# Reshaping a minibinder against a Robiginitalea nitroreductase

The surface this binder covers, on a nitroreductase domain-containing protein from Robiginitalea, is made of loops and stretches of helix, with exposed aromatic side chains among charged ones. The binder is a helical protein of 67 residues.

Target sequence: MAMERHLDALNWRYAVKKFDPERSLTAEQVDGLKRAFNLTATSYGLQPIQLVVLRHKTLQEELVVHSYGQRQVADASHLLIFCIEKAVDSAYIEAYFNRVREVRGTSGEILDPYRRELQQRFRGKPSEEVRIWATHQAYLAMGNLLTYCAFERIDSCPMEGFDPEAYDRVLGLEDRGLTAVLAMPVGYRSPEDIFSGFKKVRRKLERSVYTIEEK

Starting binder: MEKERKLVKEILENRKAAARAGGFENKHNPFSSETIELIKNMTLDDVSDEEFLKKFDIIEAMLEKLQ

A model of the two together, with the target as the first chain:
């Protein structure tokens, strides 16, 4: 029963082509999205990502031209913008280990060798490599939220197609040390969205899943 | 096909508006100038079903969404 509901939810969702602009998520639903985002598993636990939760009609409308005309960004209840931290430096990593000590009470003697190793590893990485790595974490967060939305029957449209530099400018992300990498309108599909009735297209299961097991 | 044509026409007009406002003039734009000009000049008025489906494929290819 639970497995069927989960698979039904994953089949139920699709990339919404038209949102109902008269329907909005509740504050409880938005709180759930924020909490689900923050629970995303990330590499090392470093969370090099932040979520911007935008419900601002004027700004959402301004973003349409920067989203190649995709009105989903304006018509959806909220626009979620997945951002990466522009810098993952020694101070950032130290702050993470301070949080580990705060939450778990683990001694510095235990944590310090690992903290130093991680700081050294990131110090040696080109900034482009860190940016790509952080973007992988943003994709994890979007995948997590796609599933969460499906289970909560919240419609979504996960997007790669927009101008991230324009988003950064319109939303003032540089001053926050952030840059946008993914966007996801969330809300409720319009009855006029005929794409809601289309069958989901996937490869045959054996083409995408190969099992190695004891016979 | 009437509901499909209505929605697809709306999508096309929104793409045209963005293109004419300079929304494709950025270094992250994944589409060629030929494709952008095709969209700017495309019409869905008075086209056969076969012609509509060809144009719909072009419009859908411009959708950068996770399916």
């Amino acid at each position: 029963m639970a497995m069927e509901r989960h698979l039904d939810a994953l089949n139920w969702r699709y990339a919404v082509k038209k949102f109902d602009p008269e329907r909005s998520l509740t504050a409880e639903q938005v709180d759930g999205l924020k909490r689900a985002f923050n629970l995303t598993a990330t590499s090392y636990g470093l969370q090099p990502i932040q979520l911007v939760v935008l419900r601002h009609k004027t700004l959402q409308e301004e973003l349409v031209v920067h989203s190649y005309g995709q009105r989903q960004v304006a018509d959806a209840s909220h626009l979620l913008i997945f951002c990466i931290e522009k810098a993952v430096d020694s101070a950032y990593i130290e702050a993470y280990f301070n949080r580990v000590r705060e939450v778990r009470g683990t001694s510095g003697e235990i944590l310090d060798p690992y903290r130093r190793e991680l700081q050294q590893r990131f110090r040696g990485k080109p900034s482009e490599e860190v940016r790509i790595w952080a973007t992988h974490q943003a994709y994890l967060a979007m995948g997590n939220l796609l599933t969460y939305c499906a289970f909560e029957r919240i419609d979504s449209c996960p997007m790669e197609g927009f101008d991230p530099e324009a988003y950064d400018r319109v939303l003032g992300l540089e001053d926050r040390g952030l840059t946008a990498v993914l966007a996801m309108p969330v809300g409720y599909r319009s009855p006029e969205d005929i794409f809601s009735g289309f069958k989901k297209v996937r490869r045959k299961l054996e083409r995408s899943v190969y099992t190695i097991e004891e016979k | 096909m009437e509901k499909e044509r209505k929605l697809v026409k709306e999508i096309l007009e929104n793409r045209k508006a963005a293109a004419r406002a300079g929304g494709f003039e950025n270094k992250h734009n994944p589409f060629s100038s030929e494709t952008i000009e095709l969209i700017k000049n495309m019409t869905l008025d008075d086209v056969s079903d076969e012609e509509f489906l060809k144009k719909f494929d072009i419009i859908e290819a411009m959708l950068e969404k996770l399916q």

Every structure and binding outcome here is a computational prediction, not a measurement. Each candidate adds mutations to the parent, the best binder up to that point.

## Candidate 1

Problem: Do E4R, H28I, L63F and Q67T make a better or a worse binder?

Solution: A far worse one, by prediction. In the starting binder, Glu4 lies against target Ile194, His28 against target Pro164 and Glu165, and the Gln67 backbone hydrogen-bonds to target Arg202. Leu63 has no consistent partner. The candidate finds no reliable pose, so no single mutation can be blamed.

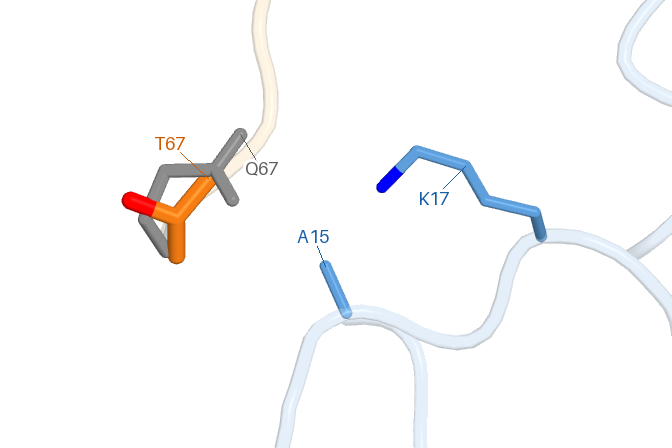
Q67T near target Ala15 and Lys17, with the old side chain gray, the new one orange and target residues blue. Throughout, dashed lines are the polar contacts of just the one model drawn; the text follows the consensus of the predictions, so the two can differ.

## Candidate 2

Problem: Good or bad for binding: E4K, F56G and L63M?

Solution: Good, the prediction says, and this becomes the parent. The binder's new Met63 reaches target Lys17 and Phe195, perhaps because methionine is longer and more flexible than leucine. Lys4 keeps the contact with target Ile194. Gly56 gives up target Phe195, which binder Glu60 now meets, and binder Lys6 gains a salt bridge to target Glu192. The mutations share the credit.

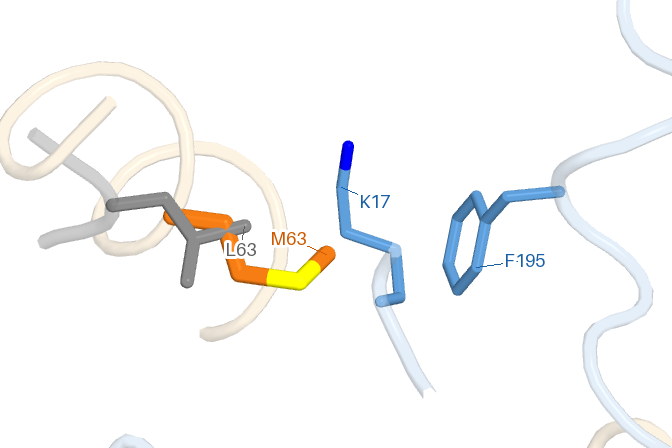
L63M beside target Lys17 and Phe195.

## Candidate 3

Problem: Is the binder worse than its parent after L7S, E10L and N29S?

Solution: Yes, it is predicted to bind far worse. Binder Leu7 rests against target Lys18 and Phe195, whereas the small serine only grazes Glu192 and Ile194. Leu10 cannot keep glutamate's salt bridge to target Lys18. Ser29 still touches target Tyr68, but the backbone hydrogen bond is gone. These losses plausibly add up.

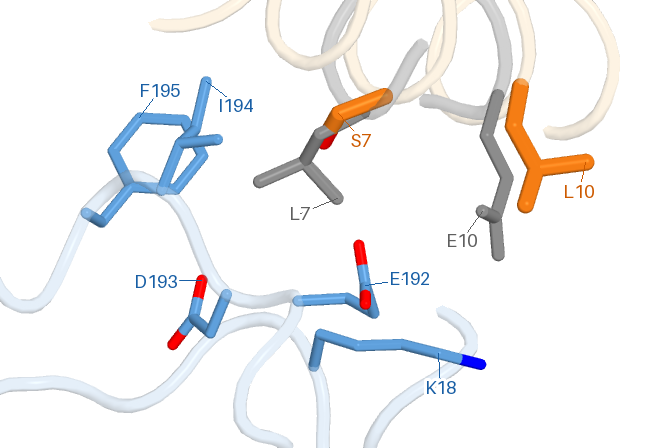
L7S and E10L with target Lys18, Glu192, Ile194 and Phe195.

## Candidate 4

Problem: How would K4F, N14Q and K27H change the interaction with the target?

Solution: They are expected to weaken it greatly. The parent's Lys4 touches target Ile194, its Asn14 touches target Arg71, and its Lys27 pairs with target Glu165. Histidine, shorter and mostly neutral, probably replaces that salt bridge poorly, but no dependable pose emerges to check this.

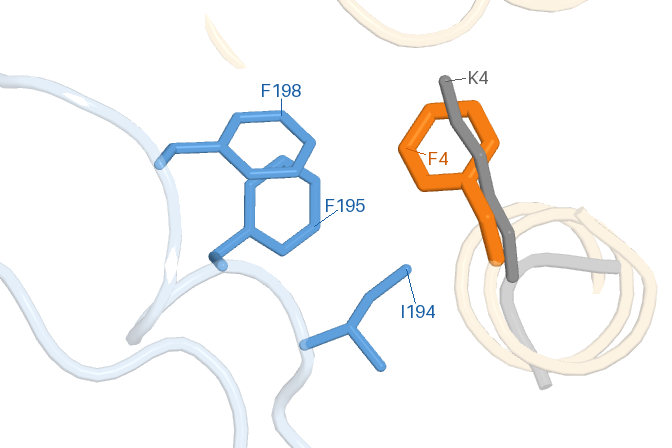
K4F near target Ile194, Phe195 and Phe198.

## Candidate 5

Problem: Do L7Q, F24M and M63L improve recognition of the target?

Solution: No, predicted recognition worsens sharply. In the parent, Leu7 and Met63 both contact target Phe195, while Phe24 sits against target Tyr68. Both aromatic patches are altered at once, and the modelled placement is too uncertain to show which change matters.

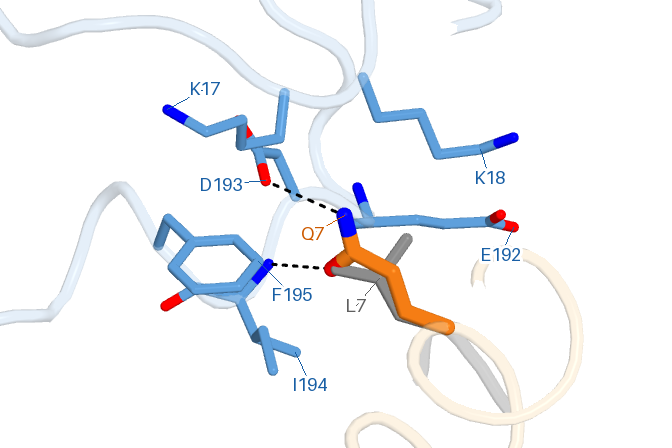
L7Q among target Lys18, Asp193, Ile194 and Phe195.

## Candidate 6

Problem: With K4E and F24M, would the complex be more or less stable?

Solution: Much less stable, in the model, with no trustworthy pose. Glu4 already contacts target Ile194 in the starting binder, so suspicion falls on F24M, which removes an aromatic partner for target Tyr68. That remains an inference.

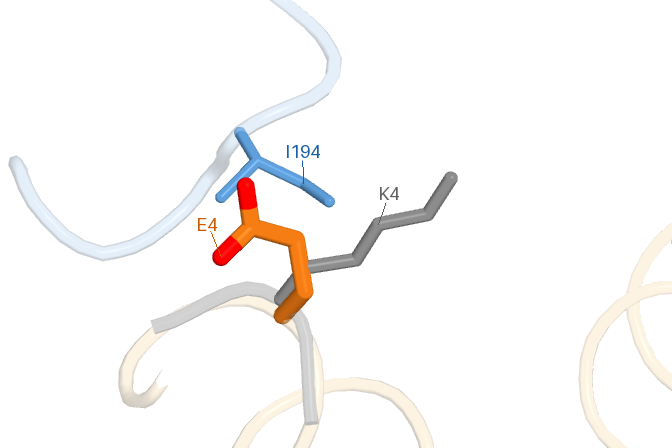
K4E beside target Ile194.

## Candidate 7

Problem: Would E10K and N26H leave a better or a worse binder?

Solution: A much worse binder is predicted. The parent's Glu10 pairs with target Lys18, and a lysine would likely turn that attraction into repulsion. Its Asn26 hydrogen-bonds to target Tyr68 and touches Asp163, a fit that a histidine ring may not reproduce. Neither idea can be checked, as the binder's position is unresolved.

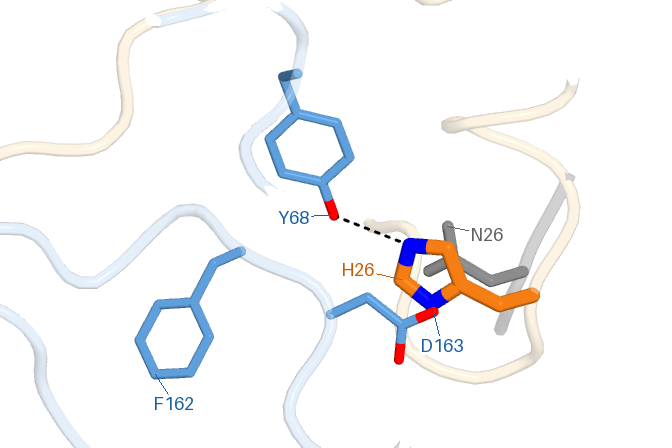
N26H near target Tyr68, Phe162 and Asp163.

## Candidate 8

Problem: Are F24I, K27Y, P30R and L66M good or bad for binding?

Solution: Very bad, by prediction. The parent's Phe24, Pro30 and Leu66 all touch target Tyr68, and its Lys27 pairs with target Glu165. Reshaping the tyrosine's surroundings while removing that charge may be too much, though no convincing pose shows how.

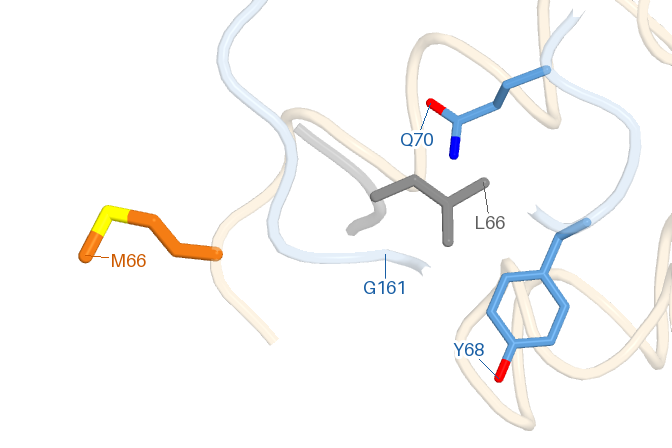
L66M, with the variant laid onto the parent's pose, near target Tyr68, Gln70 and Gly161.

## Candidate 9

Problem: After K3L, F24L and N26R, does the binder fall behind its parent?

Solution: Yes, far behind in predicted binding. The parent's Lys3 only brushes target Pro191 and Ile194, so the likelier cost lies at target Tyr68, whose aromatic neighbor, binder Phe24, and hydrogen-bond partner, binder Asn26, are both replaced. The candidate has no credible placement.

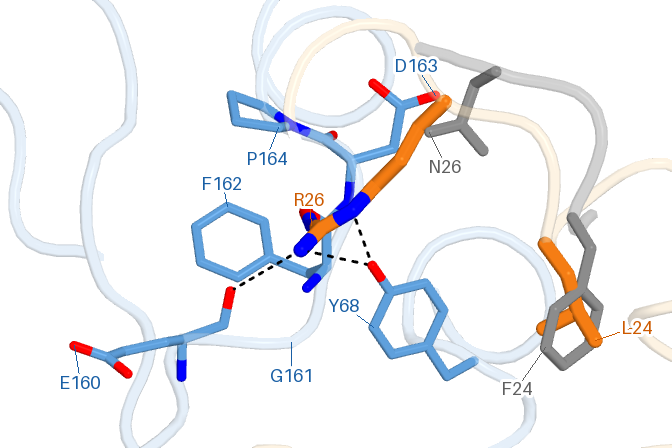
N26R and F24L near target Tyr68, Phe162, Asp163 and Pro164.

## Candidate 10

Problem: What would L7Q, R15M, G23A and G56F do to the interaction?

Solution: They are predicted to strengthen it, giving a new parent. Binder Gln7 keeps leucine's contact with target Phe195, and its amide hydrogen-bonds to target Asp193 and the Ile194 backbone. The restored Phe56 meets target Phe195 and Phe198, and Ala23 settles against target Val65 and Tyr68. Met15, like the arginine before it, only skims that tyrosine.

No mutation is isolated, but L7Q alone seems unlikely to explain candidate 5.

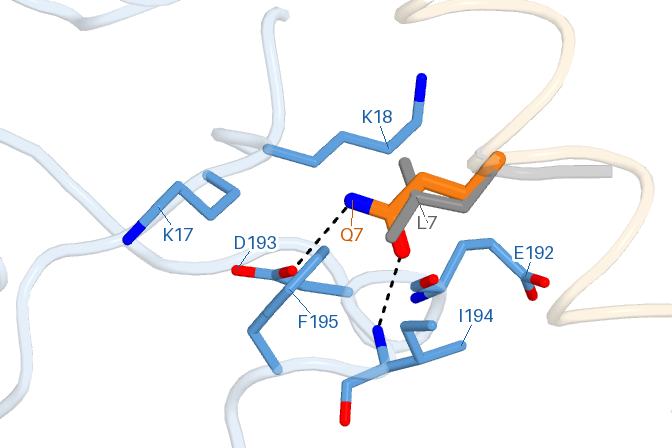
L7Q with target Lys18, Asp193, Ile194 and Phe195.

## Candidate 11

Problem: Is the target recognized better with F24M and L66S?

Solution: No, computed recognition is far poorer. Binder Met24 still touches target Tyr68, though without a ring. Ser66 hydrogen-bonds to the backbone of target Pro158, but loses leucine's contact with Tyr68 and the backbone bond to target Gly161. Binder Ala23 also leaves the tyrosine, so poorer packing around it is a plausible cause.

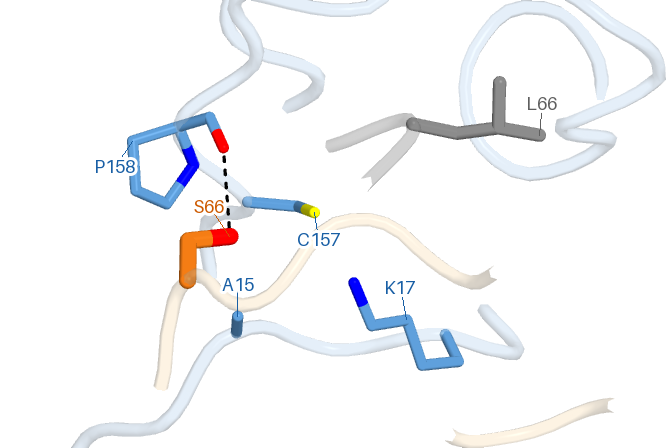
L66S, with the old binder laid onto the new pose, near target Ala15, Lys17, Cys157 and Pro158.

## Candidate 12

Problem: Would K3E and K4L make the complex more or less stable?

Solution: Far less stable, the model suggests. Binder Lys3 lies against target Glu192 and Ile194, and its replacement puts a negative charge beside Glu192, probably causing repulsion. Leu4 keeps the Ile194 contact, but binder Gln7 loses its hold on target Asp193 and Phe195.

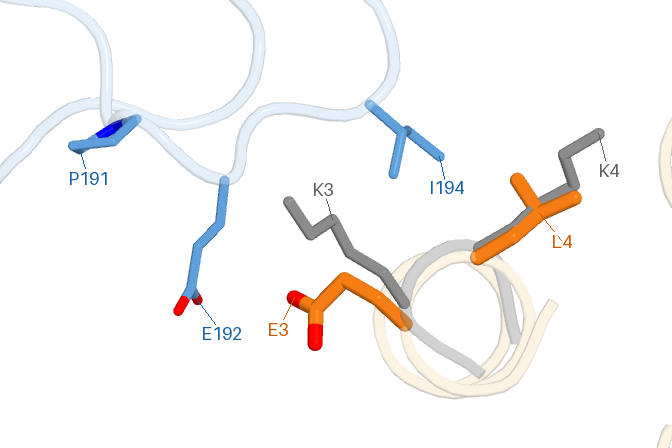
K3E and K4L beside target Pro191, Glu192 and Ile194.

## Candidate 13

Problem: Do A21K and M63L yield a better or a worse binder?

Solution: Neither; predicted binding stays comparable, and the parent is kept. Binder Lys21 reaches target Val65 more fully than alanine does. Leu63 meets target Lys17 and Phe195 just as methionine does, so methionine's reach does not seem essential in this parent.

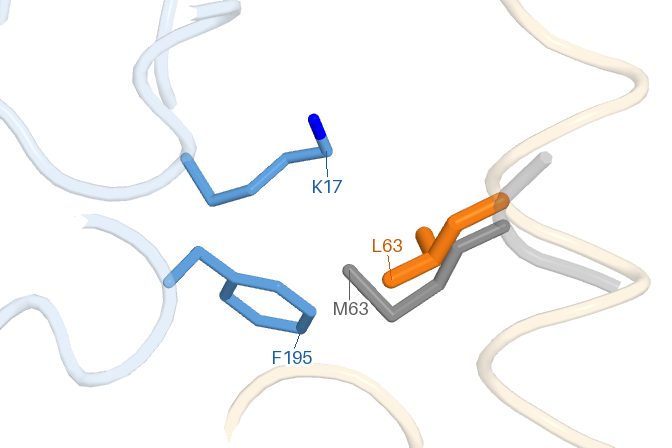
M63L beside target Lys17 and Phe195.

## Candidate 14

Problem: Good or bad for binding: N14Q and F56M?

Solution: Bad, according to the prediction. Binder Gln14 preserves the contact with target Arg71. Met56, however, only grazes target Ile194 and Phe198, where phenylalanine nestles against Phe195 and Phe198. Losing the ring is the likelier cause, although candidate 2 shows that a design can advance without it.

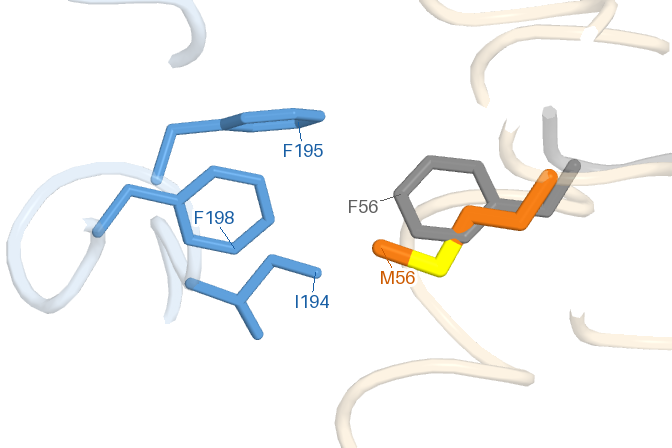
F56M near target Ile194, Phe195 and Phe198.

## Candidate 15

Problem: Is the binder worse than its parent after K4E and A23G?

Solution: No, it is predicted to bind better and becomes the parent. Both mutations restore starting residues. Binder Glu4 touches target Ile194 as lysine does, and Gly23 draws away from target Val65 and Tyr68, so the direct contacts do not explain the gain.

Small shifts elsewhere may contribute: binder Asn29 regains its backbone hydrogen bond to target Tyr68, and binder Phe56 adds target Ile194.

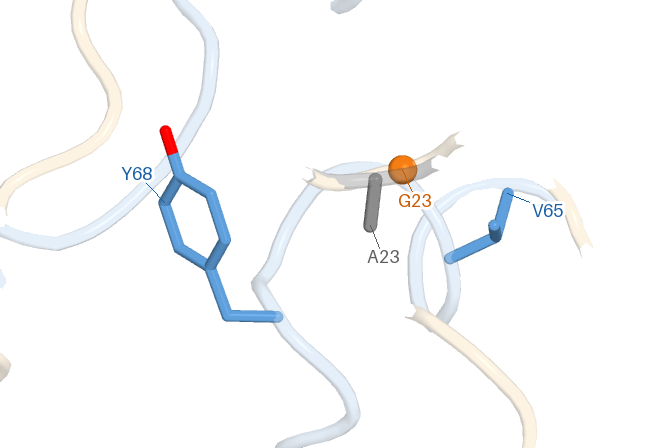
A23G beside target Val65 and Tyr68.

## Candidate 16

Problem: How would K3N, G23M and Q67Y alter the interaction?

Solution: They would weaken it greatly, by prediction. Binder Asn3 bonds to the backbone of target Glu192 in place of Pro191 and lacks lysine's charge. Tyr67 trades a hydrogen bond to target Lys17 for contacts with Pro158 and Glu160. Met23 spreads over target Val65, His66, Tyr68 and Asp163, while binder Asn26 loses its bond to Tyr68. The added bulk may disturb the loop's fit.

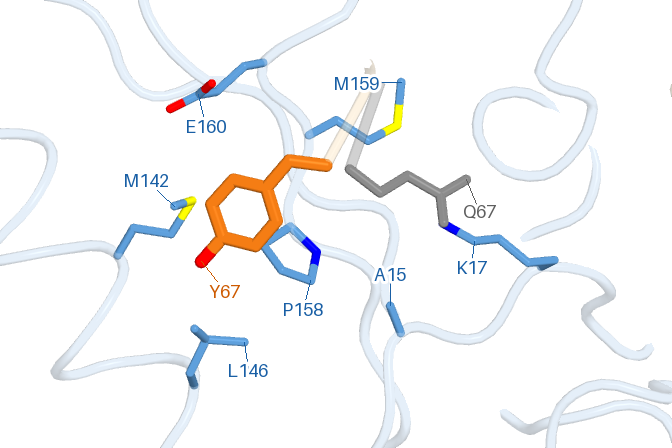
Q67Y near target Lys17, Pro158, Met159 and Glu160.

## Candidate 17

Problem: Do K3W, A21M and G23L confer improved recognition?

Solution: No, modelled recognition is much worse. Binder Trp3 touches target Glu192 but lacks lysine's charge and its hydrogen bond to the Pro191 backbone. Met21 and Leu23 both lean on target Val65, while binder Asn26 loses target Asp163 and binder Asn29 loses its bond to target Tyr68. Crowding may again displace the loop.

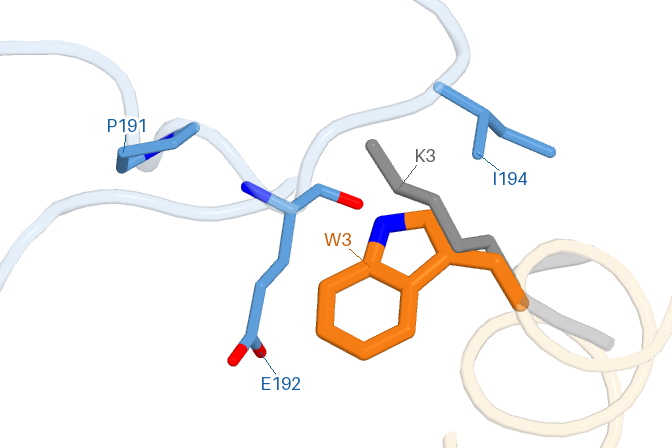
K3W beside target Pro191, Glu192 and Ile194.

## What this target wants

The best design is candidate 15, predicted to bind far better than the start, with a confidently modelled interface. Its net mutations are L7Q, R15M and L63M.

Final binder: MEKERKQVKEILENMKAAARAGGFENKHNPFSSETIELIKNMTLDDVSDEEFLKKFDIIEAMMEKLQ

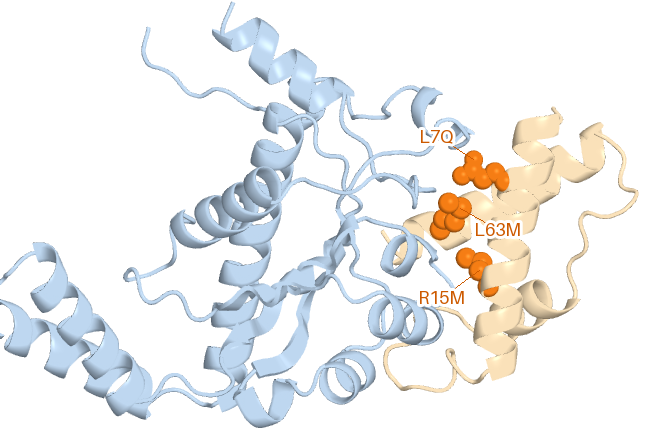
The final complex, with the target pale blue, the binder pale orange and side chains that differ from the start as orange spheres.

Around target Tyr68, the predictions favor an aromatic Phe24, a hydrogen-bonding Asn26, and nonpolar Pro30 and Leu66 in the binder. Every candidate replacing Phe24 fares far worse in the models, though none changes it alone.

At target Ile194, Phe195 and Phe198, they favor an aromatic binder residue 56, methionine or leucine at 63, and Gln7, which combines packing with hydrogen bonds. At the charged sites, they favor binder Lys3 beside target Glu192, binder Glu10 opposite target Lys18, and binder Lys27 opposite target Glu165.

They disfavor reversing or removing those charges, shrinking binder residues 7 or 66 to serine, and adding bulk at binder position 23, where glycine suffices. Because the mutations come in groups, each of these preferences is an inference.